# Fitting a minibinder to a methyltransferase DNA-binding domain

Target, a methylated-DNA-[protein]-cysteine S-methyltransferase DNA binding domain-containing protein from Actinomycetes: MDDGYTDRVLDLVERIPPGQVLSYGAIAEILGEGGPRQVGRVMAMDGGAVAWWRVVRADGSLTAAHGMGAQEHYAEEGTPMRASGHAVDMSRALWQYRD

Starting minibinder, 85 residues: GIEEYEYIFEFPSGKKETVTLSVSDDELEVYNDKMLAIIALNNLVNFYGYFKGNKKVFKNTKKFLKLIKSGNKKEFLKELEEVMQ

The two are predicted to dock like this:
């Protein structure tokens, strides 16, 4: 059961365009199953195989699972950041998922 | 609040690396001690592969994640140190 859910979460994350992000809650809403906590567990355990930096909290803040490398990915991809530089600017970076 | 968790990992050579996780209270409701340890080991891979720019480590990320998830901590540290040389 967790294997199938994990695959669905990771497949969606792989589709997030560079420079854009989704929140844990948005992923859960798109999939129609689970919640932000369950998505967070998937990303903590298996997220290293996909573009893990493109999944953030609803306010754009990072989690323990992001580690030190996320900021350089945002710089490379041109991801809109809040003025502090420590969180993603969700108003500009949130992927407008369709389908 | 935020709590800091410190993990010290010793490589076969005797070299030690410290990973500090800054964990919020809502994350503690989701991550148990085992998951936090896994996150710390993953942080170590990201540190050497991405932050330090070691291309061999980066290339082997999927292998390292598999070793970490299977509980093979000693083998993971051995393989990581070998790749970094």
């Amino acid at each position: 059961m967790d294997d199938g859910y994990t695959d669905r979460v990771l497949d969606l994350v792989e589709r997030i365009p560079p420079g854009q992000v989704l929140s844990y809650g948005a992923i859960a809403e798109i999939l129609g199953e689970g919640g932000p906590r369950q998505v967070g567990r998937v990303m903590a355990m298996d997220g290293g195989a996909v573009a893990w930096w493109r999944v953030v909290r609803a306010d754009g803040s990072l989690t323990a699972a992001h580690g030190m490398g996320a900021q350089e990915h945002y710089a490379e991809e041109g991801t809109p950041m809040r003025a502090s530089g420590h969180a993603v600017d969700m108003s500009r970076a949130l992927w407008q998922y369709r389908d | 609040g935020i709590e800091e968790y410190e993990y010290i990992f010793e490589f076969p050579s005797g070299k030690k690396e410290t990973v500090t996780l800054s964990v919020s209270d809502d994350e503690l409701e989701v991550y148990n001690d085992k998951m936090l340890a896994i996150i710390a080991l993953n942080n170590l891979v990201n540190f050497y592969g991405y932050f330090k720019g070691n291309k061999k480590v980066f290339k082997n990320t999927k292998k390292f994640l598999k070793l970490i998830k299977s509980g093979n901590k000693k083998e993971f540290l051995k393989e990581l140190e070998e790749v970094m040389q």

The target site comprised a mostly helical stretch from Arg37 to Trp53, loop residues Arg57 and Thr63 to Gly69, and helical Glu72 and His73. Nothing was measured in an assay; all structures and effects on binding were predictions. Each trial was compared with the parent sequence, meaning the best design up to that point.

## The binder's first and second helices

The Tyr50→Phe variant was predicted to keep roughly the same affinity. It removed a hydroxyl from helix 2, but neither it nor the starting design could be placed reliably on the target, so no contacts explained the result.

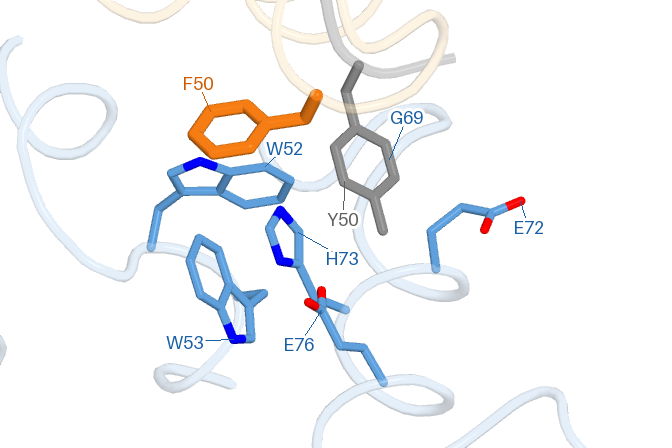
Tyr50→Phe near target Trp52, Trp53, Glu72 and His73, with the old side chain gray, the new one orange and target residues blue. In every panel, a dashed line is a polar contact in that particular model; the discussion ignores those that don't recur across predictions.

For predicted binding, Asn43→Phe was detrimental. An aromatic ring replaced a small amide on helix 2, and the docking stayed uncertain.

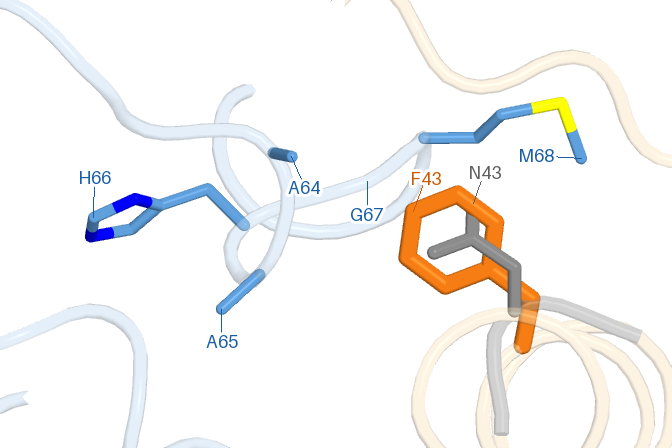
Asn43→Phe beside target Ala64 through Met68.

The Asp26→Gln/Glu27→Met variant, modelled with the target, seemed a weaker binder. Helix 1 lost two negative charges, though there was still no dependable complex to interpret.

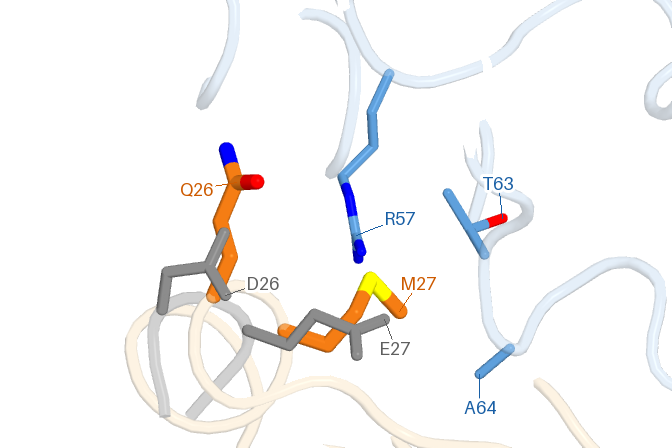
Asp26→Gln/Glu27→Met with target Arg57, Thr63 and Ala64.

As for Met35→Gln/Ile39→Trp, it weakened predicted affinity. These replacements added polarity and bulk to helix 2 without settling the binder's position.

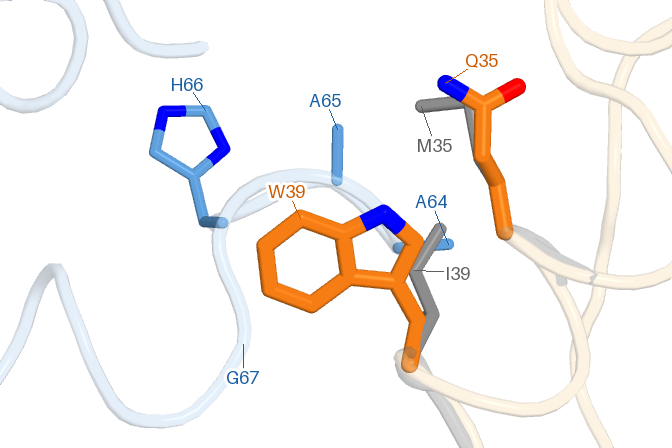
Met35→Gln/Ile39→Trp near target Ala64 through Gly67, with the old binder superimposed on the new pose.

The Glu29→Ile/Tyr50→Met variant lost computed affinity. Both helices received a nonpolar side chain, but the placement remained too uncertain to show a cause. The starting design was still the parent sequence.

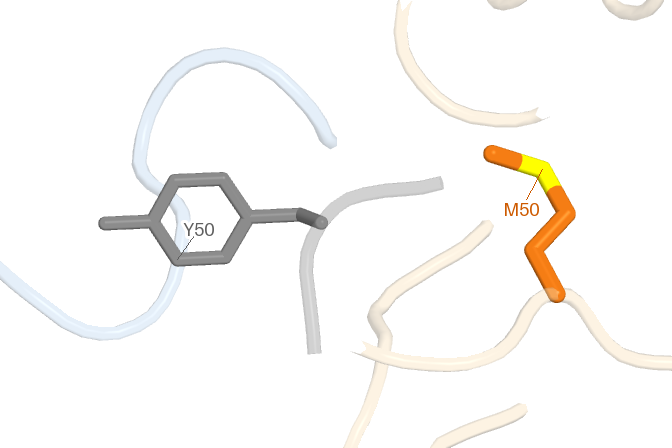
Tyr50→Met, with the old binder superimposed on the new pose and no target residue near enough to draw.

## Around target Arg41, Met45 and Trp52

For predicted binding, Val30→Glu/Met35→Glu was highly beneficial, and the variant became the parent sequence. The binder now had a well-defined position. Its Glu30 lay against target Arg37 and Arg41, forming salt bridges with both and a backbone hydrogen bond to Arg41. Binder Glu35 also paired with target Arg41 and rested against Met45.

Carboxylates probably suited this positively charged patch better than the hydrophobic originals. Since the replacements arrived together, neither could take the credit alone.

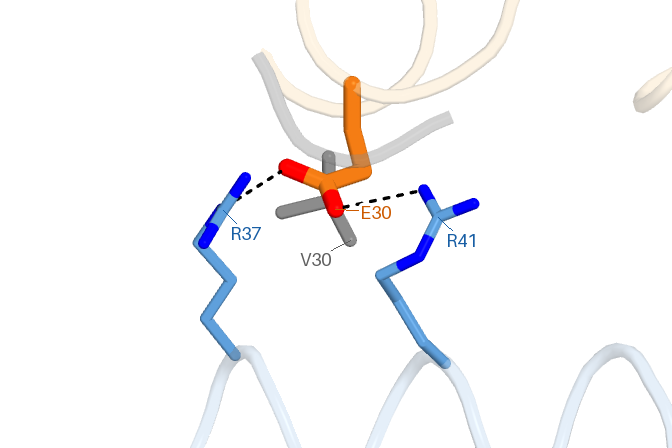
Val30→Glu with target Arg37 and Arg41.

Modelled in the complex, Tyr31→Phe/Asn60→Lys seemed little different as a binder and was not kept. Either ring at binder position 31 contacted target Arg41, Ala44 and Met45, suggesting that the hydroxyl was dispensable. Position 60, on helix 3, made no lasting target contact before or after.

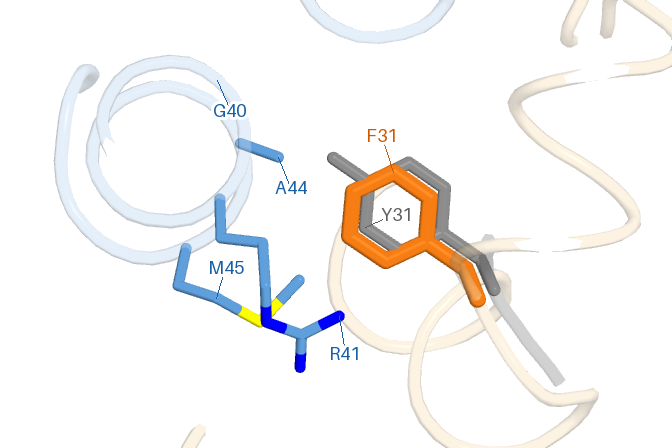
Tyr31→Phe with target Gly40, Arg41, Ala44 and Met45.

Asn46→Gly left predicted affinity about as it was, and the parent sequence stood. On helix 2, the asparagine had leaned on target Trp52, whereas glycine only grazed Trp52 and Gly48. Binder Asn42 moved a hydrogen bond from the backbone of target Met45 to that of Met43 and gained packing against Met45 and Asp46. Meanwhile, binder Tyr31 lost contact with target Ala44, and binder Tyr50 lost its hydrogen bond to the backbone of target Val50. The gains and losses may have cancelled.

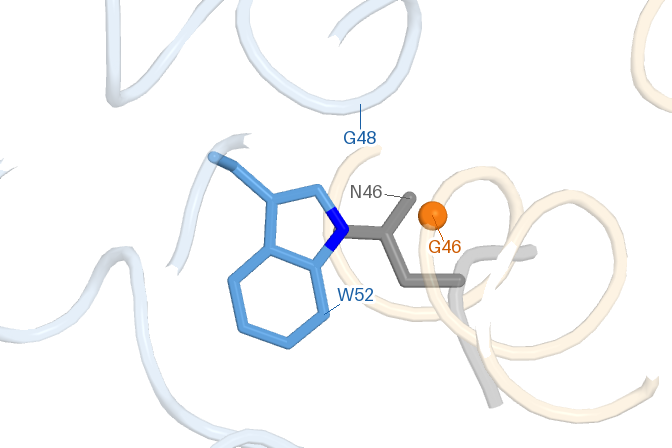
Asn46→Gly with target Gly48 and Trp52.

The Glu30→Lys/Ile39→Thr variant lost a great deal of predicted affinity and no longer docked reliably. Lysine put a positive charge where glutamate had paired with target Arg37 and Arg41. Threonine shrank and made more polar a side chain that had touched target Ala44, Met45 and Ala64. Repulsion, poorer packing or both could have been responsible.

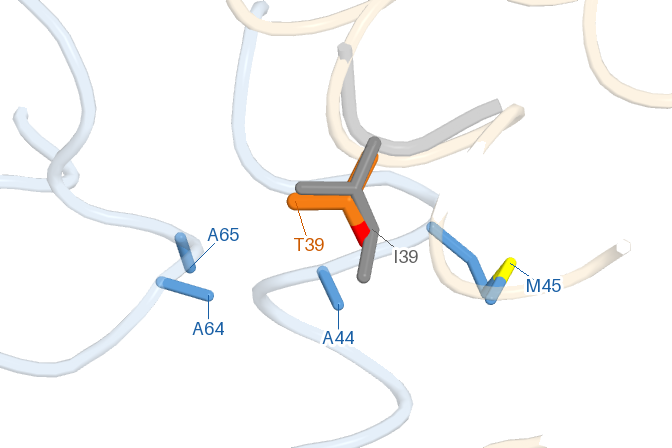
Ile39→Thr with target Ala44, Met45, Ala64 and Ala65.

## Target Arg57 and the stretch toward His73

For modelled binding, Asp26→Gly was severely detrimental. The aspartate on helix 1 had formed a salt bridge with target Arg57, while glycine held no steady contact. Binder Asn43 switched backbone partners and Asn46 gained contacts, but binder Glu30 and Tyr50 stopped packing against target Arg41 and Trp52, respectively. The missing charge pair was the likeliest cause, perhaps compounded by glycine loosening the helix.

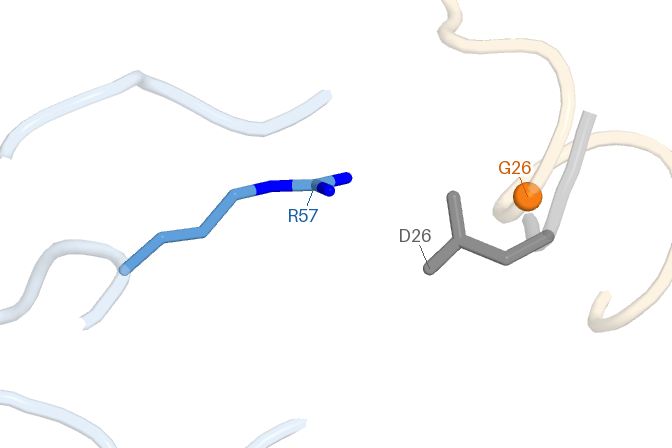
Asp26→Gly with target Arg57.

The Phe51→Asn variant, modelled with the target, seemed a stronger binder and became the parent sequence. On helix 2, the ring had simply rested against target Gly69 and Glu72. Asparagine packed against target Gly69 and His73 and hydrogen-bonded to Glu72, His73 and the Gly69 backbone. An amide can both donate and accept hydrogen bonds, which probably matched this polar edge better.

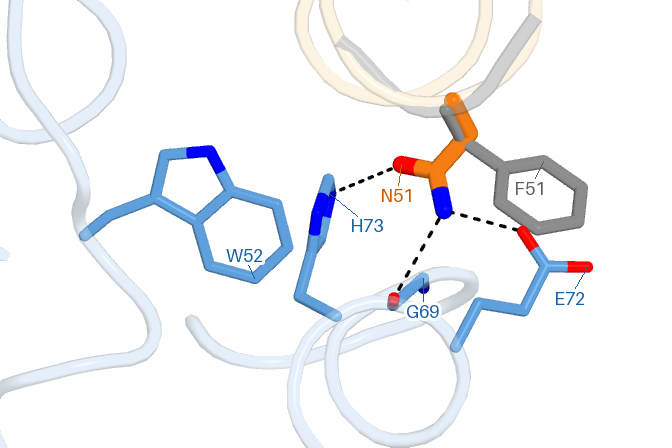
Phe51→Asn with target Trp52, Gly69, Glu72 and His73.

As for Leu21→Ile/Glu27→Lys, it sharply weakened predicted affinity and left the binder without a dependable placement. Binder Leu21, on strand 2, had only brushed target Ala64. Binder Glu27 had formed a salt bridge with target Arg57, packed against Thr63 and Ala64, and hydrogen-bonded to the Ala64 backbone. The charge reversal was therefore the stronger suspect, although it was not tested alone.

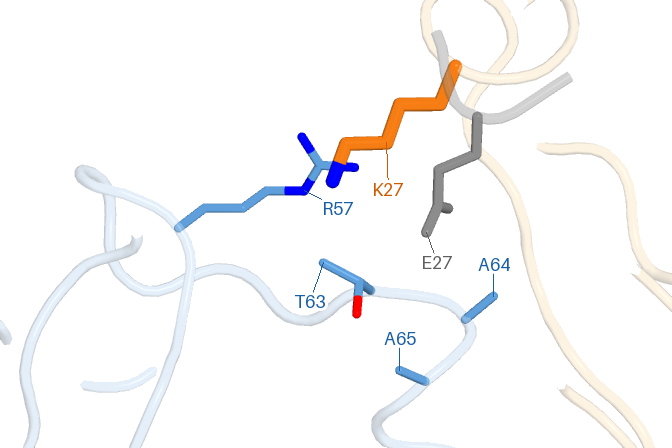
Glu27→Lys near target Arg57, Thr63, Ala64 and Ala65, with the variant superimposed on the earlier design's pose.

## Across the site, from target Arg37 to Met68

The Glu30→Thr/Leu65→Ser variant suffered a large loss of computed affinity. Threonine offered just a hydrogen bond to target Arg37 in place of glutamate's salt bridges to Arg37 and Arg41. On helix 3, leucine had packed against target Asp46 and Gly48, whereas serine scarcely reached Asp46 and Ala49. Binder Thr61 gained contact with target Ala49, and binder Tyr50 lost target Trp52. Lost charge pairing plausibly contributed, but so might the smaller side chain at position 65.

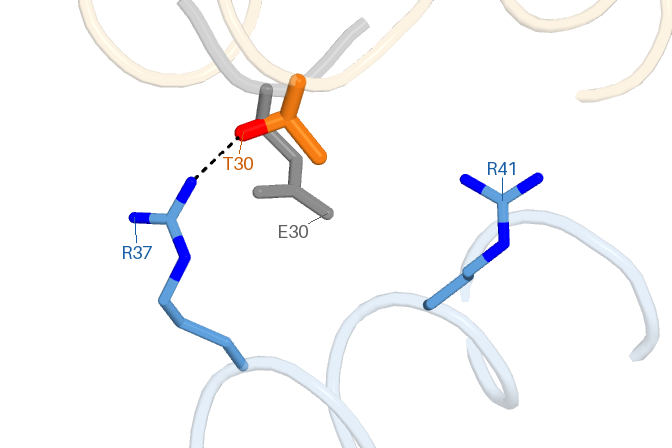
Glu30→Thr with target Arg37 and Arg41.

For predicted binding, Asn46→Gly, now tried with binder Asn51 present, was beneficial and was carried forward. Glycine again exchanged packing against target Trp52 for glancing contact with Gly48 and Trp52. Binder Asn42 again shifted its hydrogen bond to target Met43 and packed against Met45. Backbone hydrogen bonds from binder Glu30 to target Arg41 and from binder Tyr50 to target Val50 disappeared.

This time, however, binder Glu17 gained contact with target Met68, and binder Tyr31 kept target Ala44. Removing the side chain may have let the binder settle differently, with a benefit that apparently depended on the residue at position 51.

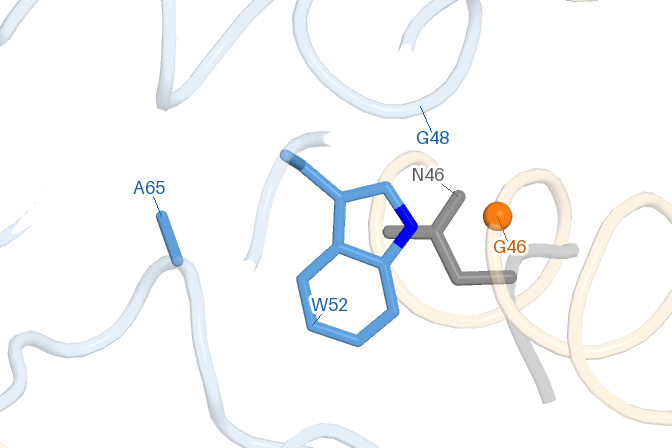
Asn46→Gly with target Gly48, Trp52 and Ala65.

In the modelled complex, Ser22→Asn/Phe47→Tyr seemed much the same as a binder and was not adopted. Either residue at position 22, on strand 2, only skimmed target Thr63 and Ala64. Either ring at position 47 lay against target Met68, although binder Glu17 lost its contact there.

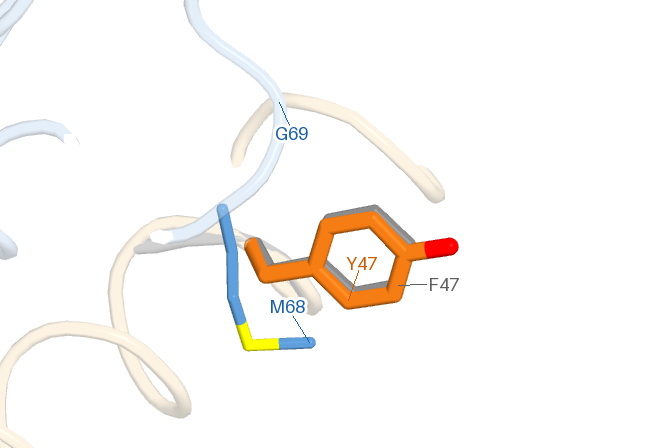
Phe47→Tyr with target Met68 and Gly69.

Ser22→Asn alone left predicted affinity essentially unchanged and was not kept. Its contact with target Thr63 and Ala64 stayed marginal. New packing of binder Leu65 against target Ala49, and of binder Lys69 against target Asp46, brought no evident advantage.

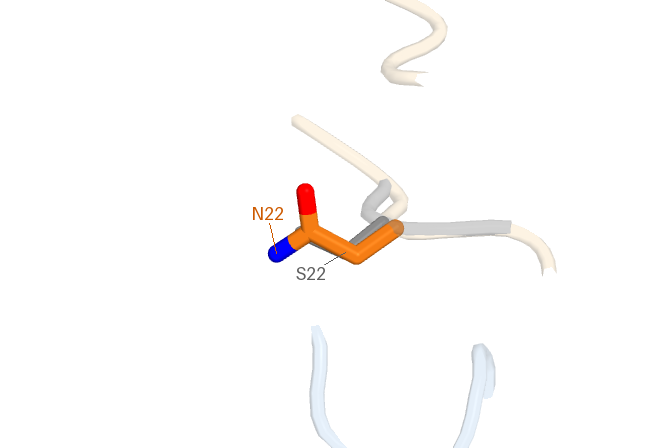
Ser22→Asn, with no target residue near enough to draw.

## The whole interface

The best design carried Val30→Glu/Met35→Glu/Asn46→Gly/Phe51→Asn. It was predicted to bind far better than the start, through a confidently modelled interface.

Final sequence: GIEEYEYIFEFPSGKKETVTLSVSDDELEEYNDKELAIIALNNLVGFYGYNKGNKKVFKNTKKFLKLIKSGNKKEFLKELEEVMQ

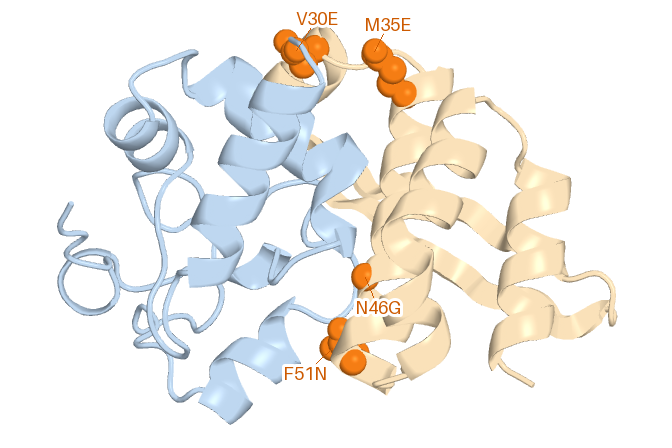
The final complex, with the target pale blue, the binder pale orange and side chains that differ from the start as orange spheres.

Above all, the predictions favored acidic side chains facing the target's arginines: binder Glu30 at Arg37 and Arg41, Glu35 at Arg41, and Asp26 and Glu27 at Arg57. Nonpolar packing accompanied them, with binder Tyr31, Ile38 and Ile39 against target Met45, and binder Val19, Leu44 and Phe47 against target Met68. Either Phe or Tyr appeared acceptable at positions 31 and 47.

Along binder helix 2, the predictions favored a hydrogen-bonding amide at position 51 and, once that was present, glycine at 46. Binder Asn42 and Asn43 supplied further hydrogen bonds to the target's backbone. The main thing to avoid was removing or reversing the negative charge at binder positions 26, 27 or 30, which featured in every large predicted loss, though only position 26 was tested alone.